Editing a nanobody against a bacterial DUF504 domain-containing protein

The starting design is a nanobody that sits against a bacterial DUF504 domain-containing protein, using its second and third binding loops, CDR2 and CDR3. All structures here, and all verdicts on whether an edit helps, hurts or leaves binding alone, come from computation rather than measurement.

Target sequence: MEAGSIIILNLQDPREKIIGKLLAISPSGITIKGVDVNSFNDWMKQFTHKQTAAIIFPTTVFFPLHRVVSCYLDENMGDVPSFSSQFKVKTKREITKVL

Starting nanobody: QVQLVETGGGLVQAGGSLRLSCAASGSTFSTYAMGWFRQAPGKEREFVATISRSGGSTYYADSVKGRFTISRDNGKNMVYLQMHSLKPEDTAIYYCAARRGLLSAAPSYYQYWGQGTQVTVSS

In silico complex, binder last:
């Protein structure tokens, strides 16, 4: 897992789930640029045929390691497409180019 | 849970300035992303500005970019909207809002709302 990888970050206290680009990982924590998973569909919609102002903003955030439950690569899981694959199909853009 | 109270609204001439304040109470303010929205009579509530929980990231509606500045003071549990170069089109009730999570311009993502403060810009 390297900087530039698209990852899913599960957090606690409070619980948050982020889909984004890994910027840095260290013993102290994780820096990610991403969006909340529950905002992902709305974020994809801003790149479709609408001429609207952006409503979901990718954000660069550092999370200390004690908040991290898990960090894993965004990959296809059997017949379930990854967020990156869904993004590509829906928006016709590479998720790595907008993060 | 958080309670939000806006102040600082009023009547101002076009080209003038106002500073809105939003006082937060009830819970840990620094865990919320904050936003300002506005609603003119007969229109839907529209996004104005948002600021991340730390204050490190901000976004603005295109209609206010360069004229308005959102800021926060987590030590005082305050969010501010500094407004310059006001136009009659800025006339609206301005609402402070809070959400858990990253930044959004969509009102449906905000869980807590103030009662609003009226801003009226005369020509």
């Amino acid at each position: 897992m390297e900087a530039g990888s698209i990852i899913i970050l599960n957090l606690q206290d409070p619980r948050e789930k982020i889909i984004g680009k890994l910027l840095a990982i260290s013993p102290s924590g994780i820096t990610i640029k991403g969006v909340d998973v529950n905002s992902f569909n709305d974020w994809m919609k801003q790149f479709t045929h609408k001429q609207t102002a952006a409503i979901i903003f990718p954000t660069t955030v550092f999370f200390p390691l004690h908040r991290v439950v898990s960090c894993y690569l965004d990959e296809n899981m059997g017949d379930v497409p990854s967020f990156s694959s869904q993004f590509k199909v829906k928006t016709k853009r590479e998720i790595t180019k907008v993060l | 849970q958080v309670q939000l109270v806006e102040t600082g609204g009023g009547l101002v001439q076009a080209g003038g300035s106002l500073r809105l304040s939003c006082a937060a109470s009830g819970s840990t303010f620094s865990t919320y992303a904050m936003g300002w929205f506005r609603q003119a009579p007969g229109k839907e509530r529209e996004f104005v500005a948002t600021i991340s929980r730390s204050g490190g990231s901000t976004y603005y509606a295109d209609s206010v970019k360069g004229r308005f500045t959102i800021s926060r003071d987590n030590g005082k549990n305050m969010v501010y909207l500094q407004m310059h170069s006001l136009k009659p089109e800025d006339t609206a009730i301005y609402y402070c809002a809070a959400r858990r999570g990253l930044l959004s311009a969509a009102p449906s993502y905000y869980q807590y709302w103030g009662q609003g403060t009226q801003v009226t810009v005369s020509s």

Residues are numbered sequentially along each chain, with no antibody numbering scheme. In CDR3, Leu102 nestles among the target's Ile18, Val35, Asp36 and Thr59, while residues 103 to 106 follow a target loop containing Ile55 and Phe57. The binder's Arg99 forms a salt bridge with target Asp36, and its Tyr109 lies against a helix at target Ser39 and Asp42. From CDR2, Thr50 and Tyr59 rest on target Phe57, and Arg53 pairs with target Glu16. Each candidate makes one edit to the parent sequence, meaning the best design so far, and is compared with it.

What happens with isoleucine in place of Tyr59, the CDR2 residue resting on target Phe57? Predicted binding is reduced. The candidate cannot be placed reliably on the target, so its contacts are unknown, but a short, branched side chain may be a poor substitute for a broad ring against phenylalanine.

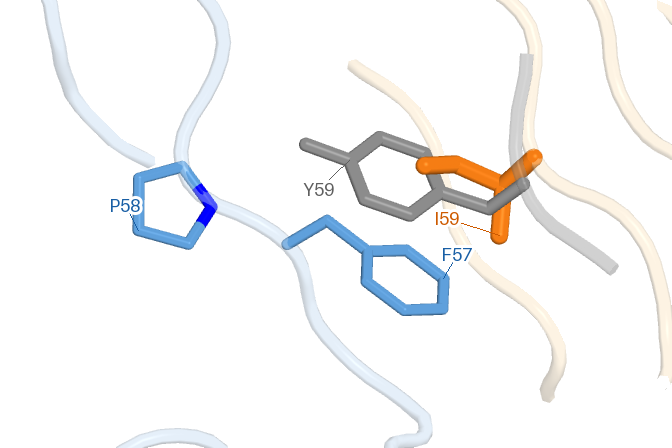
Isoleucine (orange) in place of the binder's Tyr59 (gray), with target Phe57 and Pro58 in blue. These views use one predicted model apiece and draw its polar contacts as dashes; the discussion ignores those that don't recur across predictions.

Ser57, also in CDR2, only grazes target Thr59. How does histidine in place of Ser57 fare? The modelled interaction gets weaker. No dependable binding geometry emerges, so it is only a guess that the ring is too bulky for this edge of the interface.

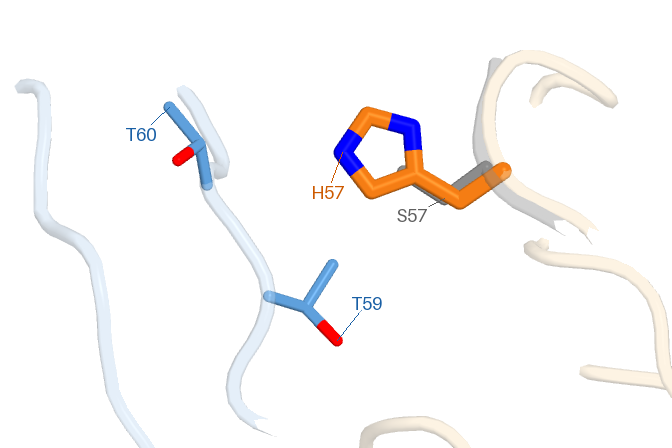
Histidine in place of Ser57, beside target Thr59 and Thr60.

In CDR3, Gly101 brushes the target's acidic Glu16 and Asp36. What does arginine in place of Gly101 do? It is predicted to diminish binding, and the arrangement of the complex is uncertain. Although the charges are complementary, the loop may need glycine's small size or its freedom to adopt unusual backbone angles.

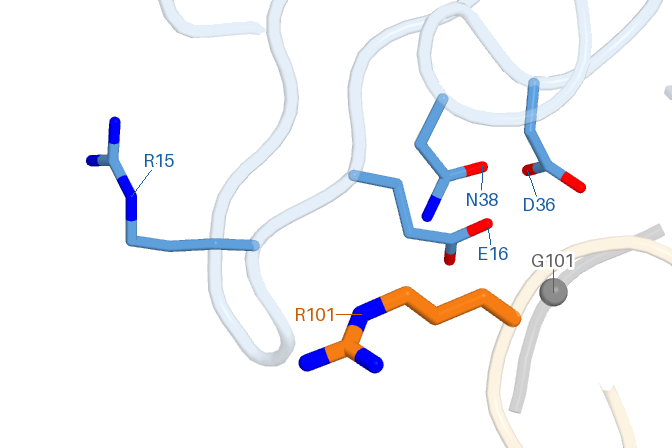
Arginine in place of Gly101, laid onto the parent's pose, with target Arg15, Glu16, Asp36 and Asn38.

The binder's Leu103 lies against target Phe57, and their backbones share a hydrogen bond. What comes of phenylalanine in place of Leu103? This candidate is expected to be a weaker binder. Its contacts cannot be read with confidence, though a rigid ring may fit poorly where the two backbones come so close.

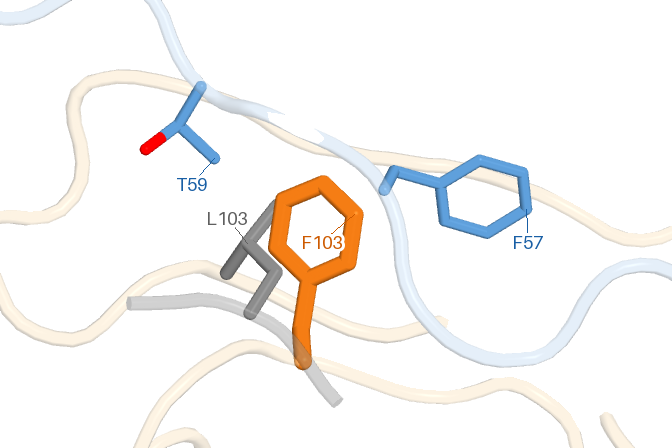
Phenylalanine in place of Leu103, near target Phe57 and Thr59.

What about glutamate in place of Tyr109, which touches target Ser39, Asp42 and Ile56 and hydrogen-bonds to that aspartate? The modelled interaction weakens, with no trustworthy structure to inspect. Removing the ring and bringing a negative charge toward target Asp42 are both plausible costs.

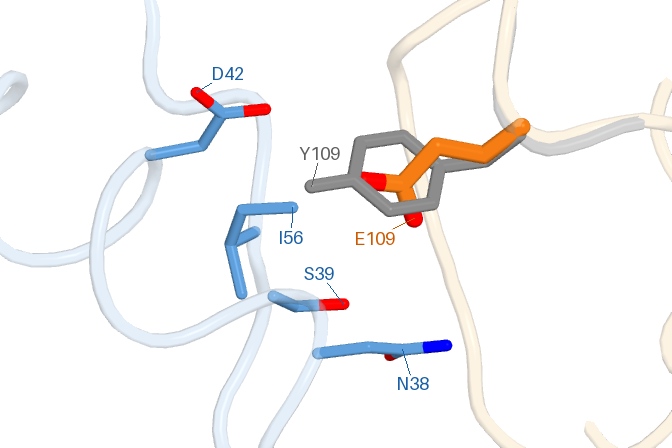
Glutamate in place of Tyr109, overlaid on the parent's pose, with target Asn38, Ser39, Asp42 and Ile56.

Ala106 in CDR3 touches target Ile55. How does the design respond to leucine in place of Ala106? Predicted binding is greatly improved, and this candidate becomes the parent sequence. Leu106 has the same partner as before, so the gain probably comes from covering the hydrophobic Ile55 more fully than alanine's lone methyl group can.

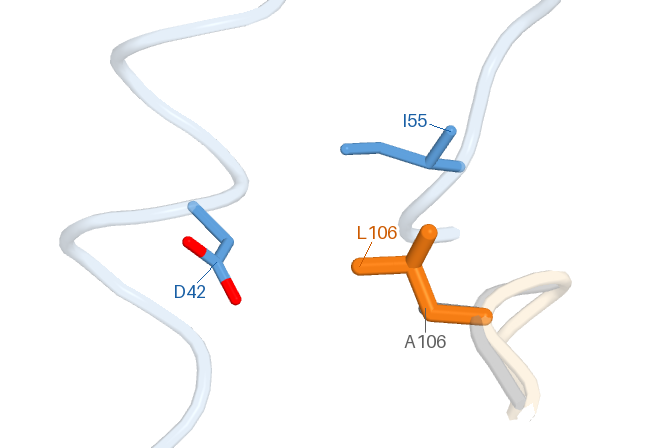
Leucine in place of Ala106, with target Asp42 and Ile55.

With Leu106 present, what follows from tyrosine in place of Leu103, the residue that meets target Phe57 through both packing and a backbone hydrogen bond? The modelled interaction gets much weaker, and the candidate finds no convincing position on the target. Together with the phenylalanine result, this suggests that the site suits leucine's shape better than an aromatic ring.

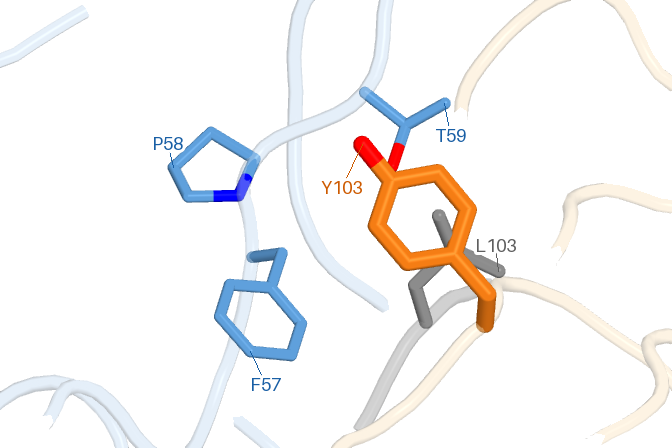
Tyrosine in place of Leu103, laid onto the parent's pose, with target Phe57, Pro58 and Thr59.

The binder's Ser104 hydrogen-bonds to the backbone of target Ile55. What is the effect of isoleucine in place of Ser104? The edit is predicted to boost binding and is carried forward. Ile104 gives up the hydrogen bond and settles against target Ile56, which the binder's Tyr109 no longer touches. Hydrophobic contact between the two isoleucines appears to be worth more than what is lost.

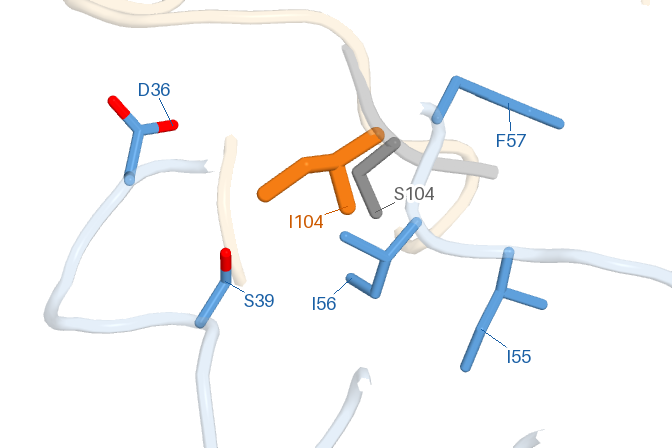
Isoleucine in place of Ser104, with target residues including Ile55, Ile56 and Phe57.

The binder's Leu102 sits among target Ile18, Val35, Asp36 and Thr59, with its backbone hydrogen-bonded to Asp36. How does phenylalanine in place of Leu102 compare? Predicted binding is reduced. The ring keeps all those contacts and also reaches target Gly34, Val61 and Phe63, so the contacts alone do not explain the result. It may crowd a pocket that leucine already fills, since touching more residues need not mean fitting better.

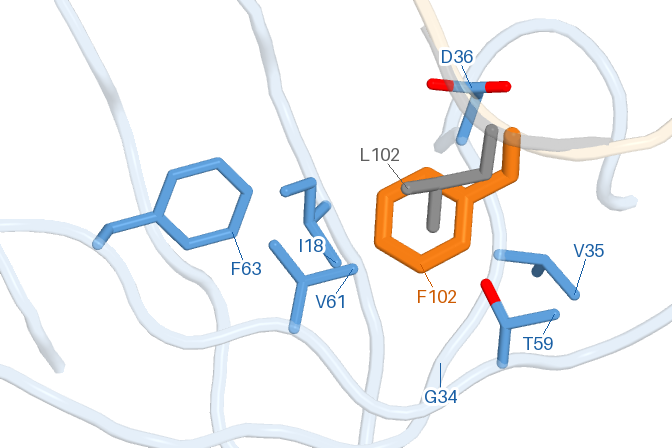
Phenylalanine in place of Leu102, among target Ile18, Gly34, Val35, Asp36, Thr59, Val61 and Phe63.

What does glutamine in place of Gly101 do, where the glycine lies just within reach of target Glu16 and Asp36? The candidate is expected to be a much weaker binder, and its placement is unresolved. Because a neutral side chain and a positive one both do harm, space or backbone shape is a likelier constraint than charge.

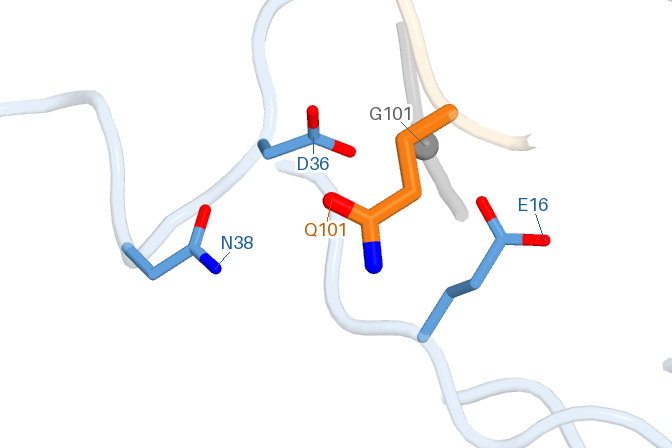
Glutamine in place of Gly101, near target Glu16, Asp36 and Asn38.

In the parent sequence, Arg53 forms a salt bridge with target Glu16, leans on target Phe63 and lies near the like charge of target Arg67. What happens with lysine in place of Arg53? The modelled interaction gets weaker. Lysine retains the salt bridge and the unfavorable neighbor but loses Phe63, which suggests that arginine's longer, flat-ended side chain supplies useful packing as well as charge.

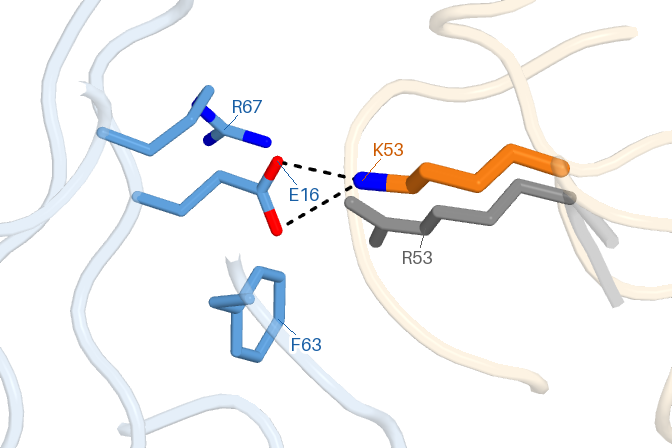
Lysine in place of Arg53, with target Glu16, Phe63 and Arg67.

The binder's Ile104 now rests on target Ile56. How does methionine in place of Ile104 fare? Predicted binding falls sharply. Methionine still reaches Ile56, but the backbone hydrogen bond between binder Leu103 and target Phe57 disappears. Isoleucine branches close to the backbone and may hold the loop in register in a way that flexible methionine cannot.

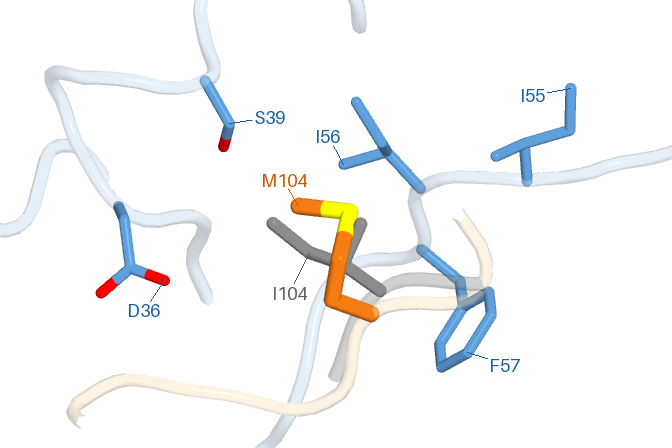
Methionine in place of Ile104, with target residues including Ile55, Ile56 and Phe57.

And alanine in place of Ile104, at that same contact with target Ile56? This edit is predicted to diminish binding greatly. Alanine only skims target Ile55, Ile56 and Phe57, although the binder's Tyr109 regains its contact with Ile56. Taken together, the variants suggest that position 104 benefits from both hydrophobic bulk and a compact, branched shape.

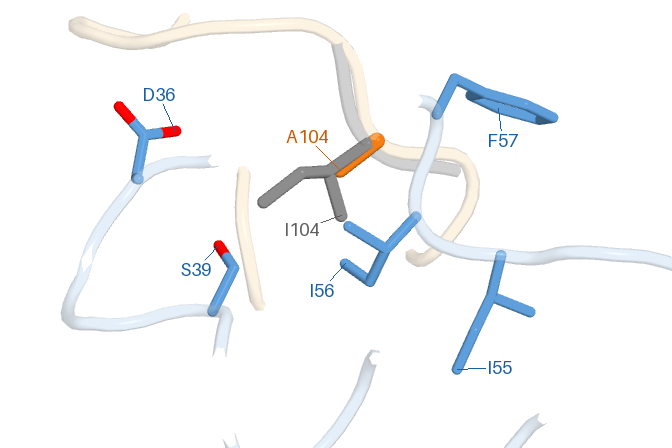
Alanine in place of Ile104, with target Asp36, Ser39, Ile55, Ile56 and Phe57.

Arg100 in CDR3 lies against target Pro14. What comes of isoleucine in place of Arg100? The modelled interaction gets stronger, and the edit joins Ile104 and Leu106 in the parent sequence. Ile100 touches target Pro14 and Glu16, while the binder's Tyr109 gains contact with target Asn38 and a hydrogen bond to its backbone. The arginine makes no salt bridge to the target, so a compact hydrophobic residue may sacrifice little while helping the loop settle.

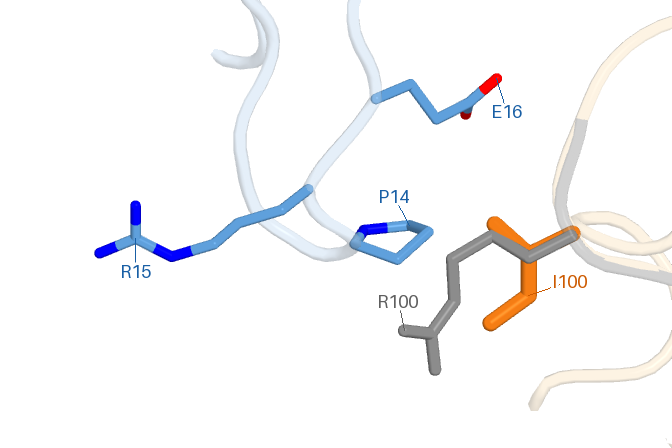
Isoleucine in place of Arg100, beside target Pro14, Arg15 and Glu16.

In this parent sequence, Tyr59 rests on target Phe57 and also hydrogen-bonds to the backbone of target Pro58. What does tryptophan in place of Tyr59 do? Predicted binding is reduced. Tryptophan keeps the Phe57 contact but not the hydrogen bond, so a larger ring apparently cannot make up for tyrosine's well-placed hydroxyl.

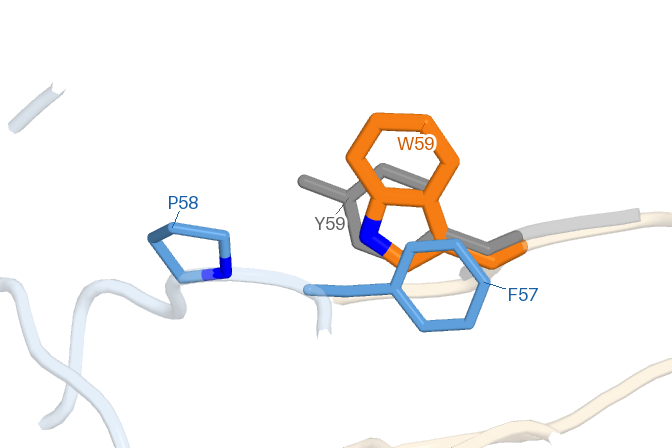
Tryptophan in place of Tyr59, with target Phe57 and Pro58.

The binder's Ala105 touches target Ile55 and Phe57 and shares a backbone hydrogen bond with Ile55. How does leucine in place of Ala105 turn out? The candidate is expected to be a far weaker binder. Those local contacts survive, but the binder's Thr50 and framework residue Phe47 both lose target Phe57, and its Leu102 trades target Thr59 for Val61. The extra bulk probably acts as a wedge that shifts the surrounding interface.

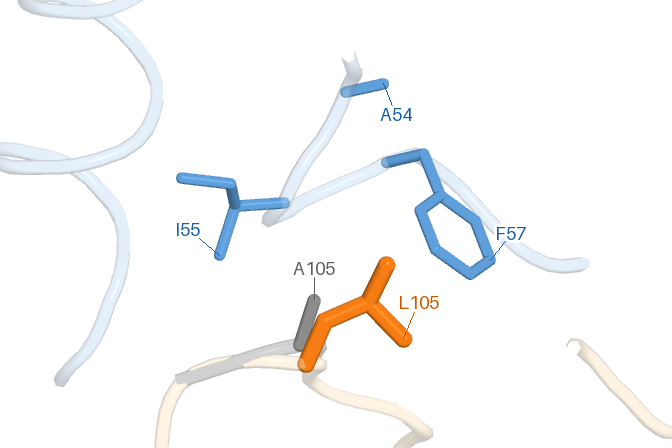
Leucine in place of Ala105, near target Ala54, Ile55 and Phe57.

What about aspartate in place of Ser52, a CDR2 residue with no consistent target contact? Predicted binding is essentially unchanged, and the parent sequence keeps its serine. The aspartate makes only glancing contact with target Thr59, so it seems too peripheral to matter much.

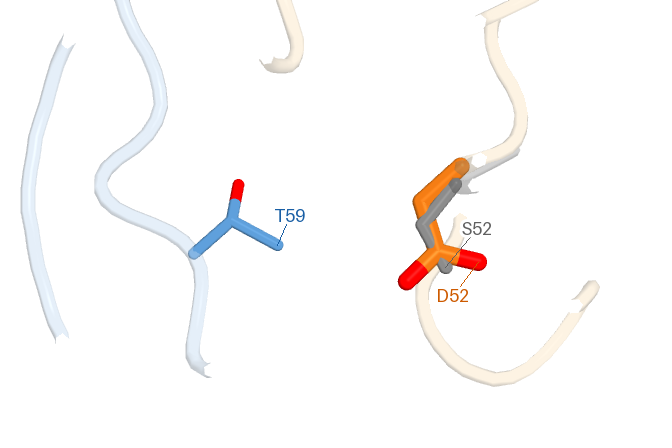
Aspartate in place of Ser52, near target Thr59.

The binder's Arg99 forms a salt bridge with target Asp36. What follows from isoleucine in place of Arg99? The modelled interaction becomes much weaker. Ile99 finds no lasting partner, binder Tyr109 loses its packing against target Asn38 and Asp42, and binder Phe47 loses target Phe57. Unlike the arginine once at position 100, this one pairs with a target charge, which likely anchors the wider interface.

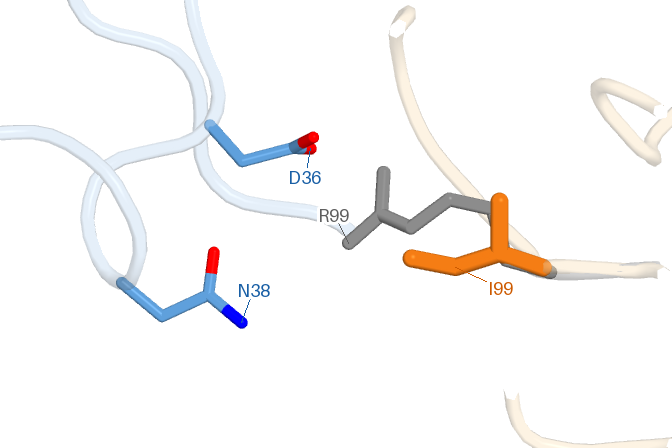
Isoleucine in place of Arg99, with target Asp36 and Asn38.

How does leucine in place of Tyr59 fare, given the tyrosine's contact with target Phe57 and hydrogen bond to target Pro58? Predicted binding is greatly reduced. Leucine still touches Phe57, but the bond to Pro58 is gone. The binder's Phe47 and Thr50 also come away from Phe57, and its Leu103 loses the backbone hydrogen bond there. With isoleucine and tryptophan also falling short, tyrosine's ring and hydroxyl together seem to organize this patch.

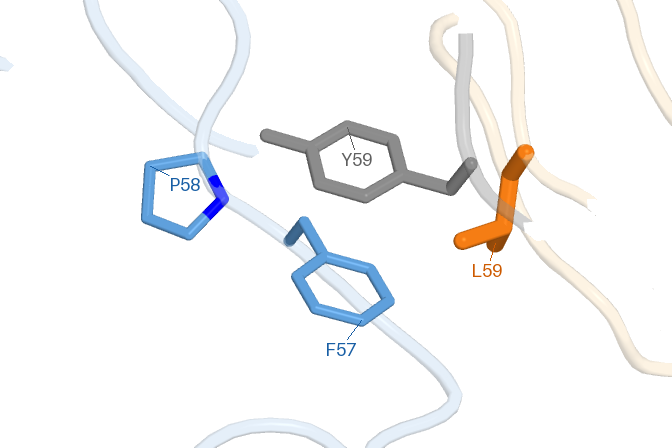
Leucine in place of Tyr59, with target Phe57 and Pro58.

The best design overall carries isoleucine in place of Arg100, isoleucine in place of Ser104 and leucine in place of Ala106. It is expected to be a much stronger binder than the starting nanobody, and its interface is modelled with confidence.

Final nanobody: QVQLVETGGGLVQAGGSLRLSCAASGSTFSTYAMGWFRQAPGKEREFVATISRSGGSTYYADSVKGRFTISRDNGKNMVYLQMHSLKPEDTAIYYCAARIGLLIALPSYYQYWGQGTQVTVSS

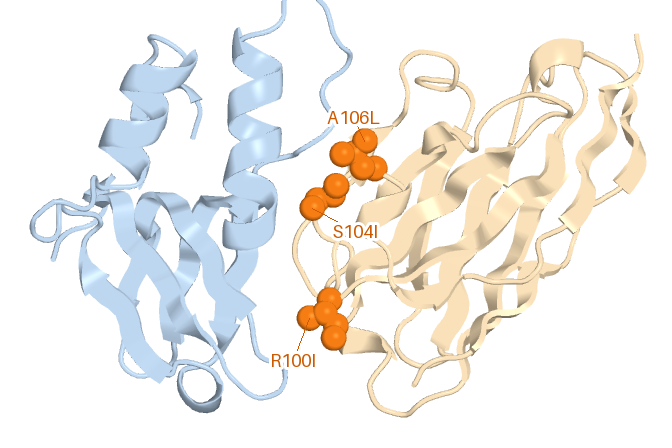
The whole final complex, with the target pale blue, the binder pale orange and the side chains that differ from the start shown as orange spheres.

The predictions favor a binder that covers the target's hydrophobic loop from Ile55 to Phe57 with closely fitted aliphatic side chains, while keeping backbone hydrogen bonds to it. In CDR3 that means leucine at 103, isoleucine at 104, a small alanine at 105 and leucine at 106. Nearby, they favor leucine at 102 for the pocket around target Ile18 and Val35, isoleucine at 100 against target Pro14, and glycine at 101 between them.

Around this core, the predictions favor keeping the binder's polar anchors: Arg99 for target Asp36, Arg53 for target Glu16 and Phe63, Tyr59 for target Phe57 and Pro58, and Tyr109 for target Asn38 and Asp42. They disfavor replacing those anchors, even with a similar residue at 53 or 59. They also weigh against aromatic rings at binder positions 102 and 103, added bulk at 57, 101 and 105, and a small or unbranched side chain at 104.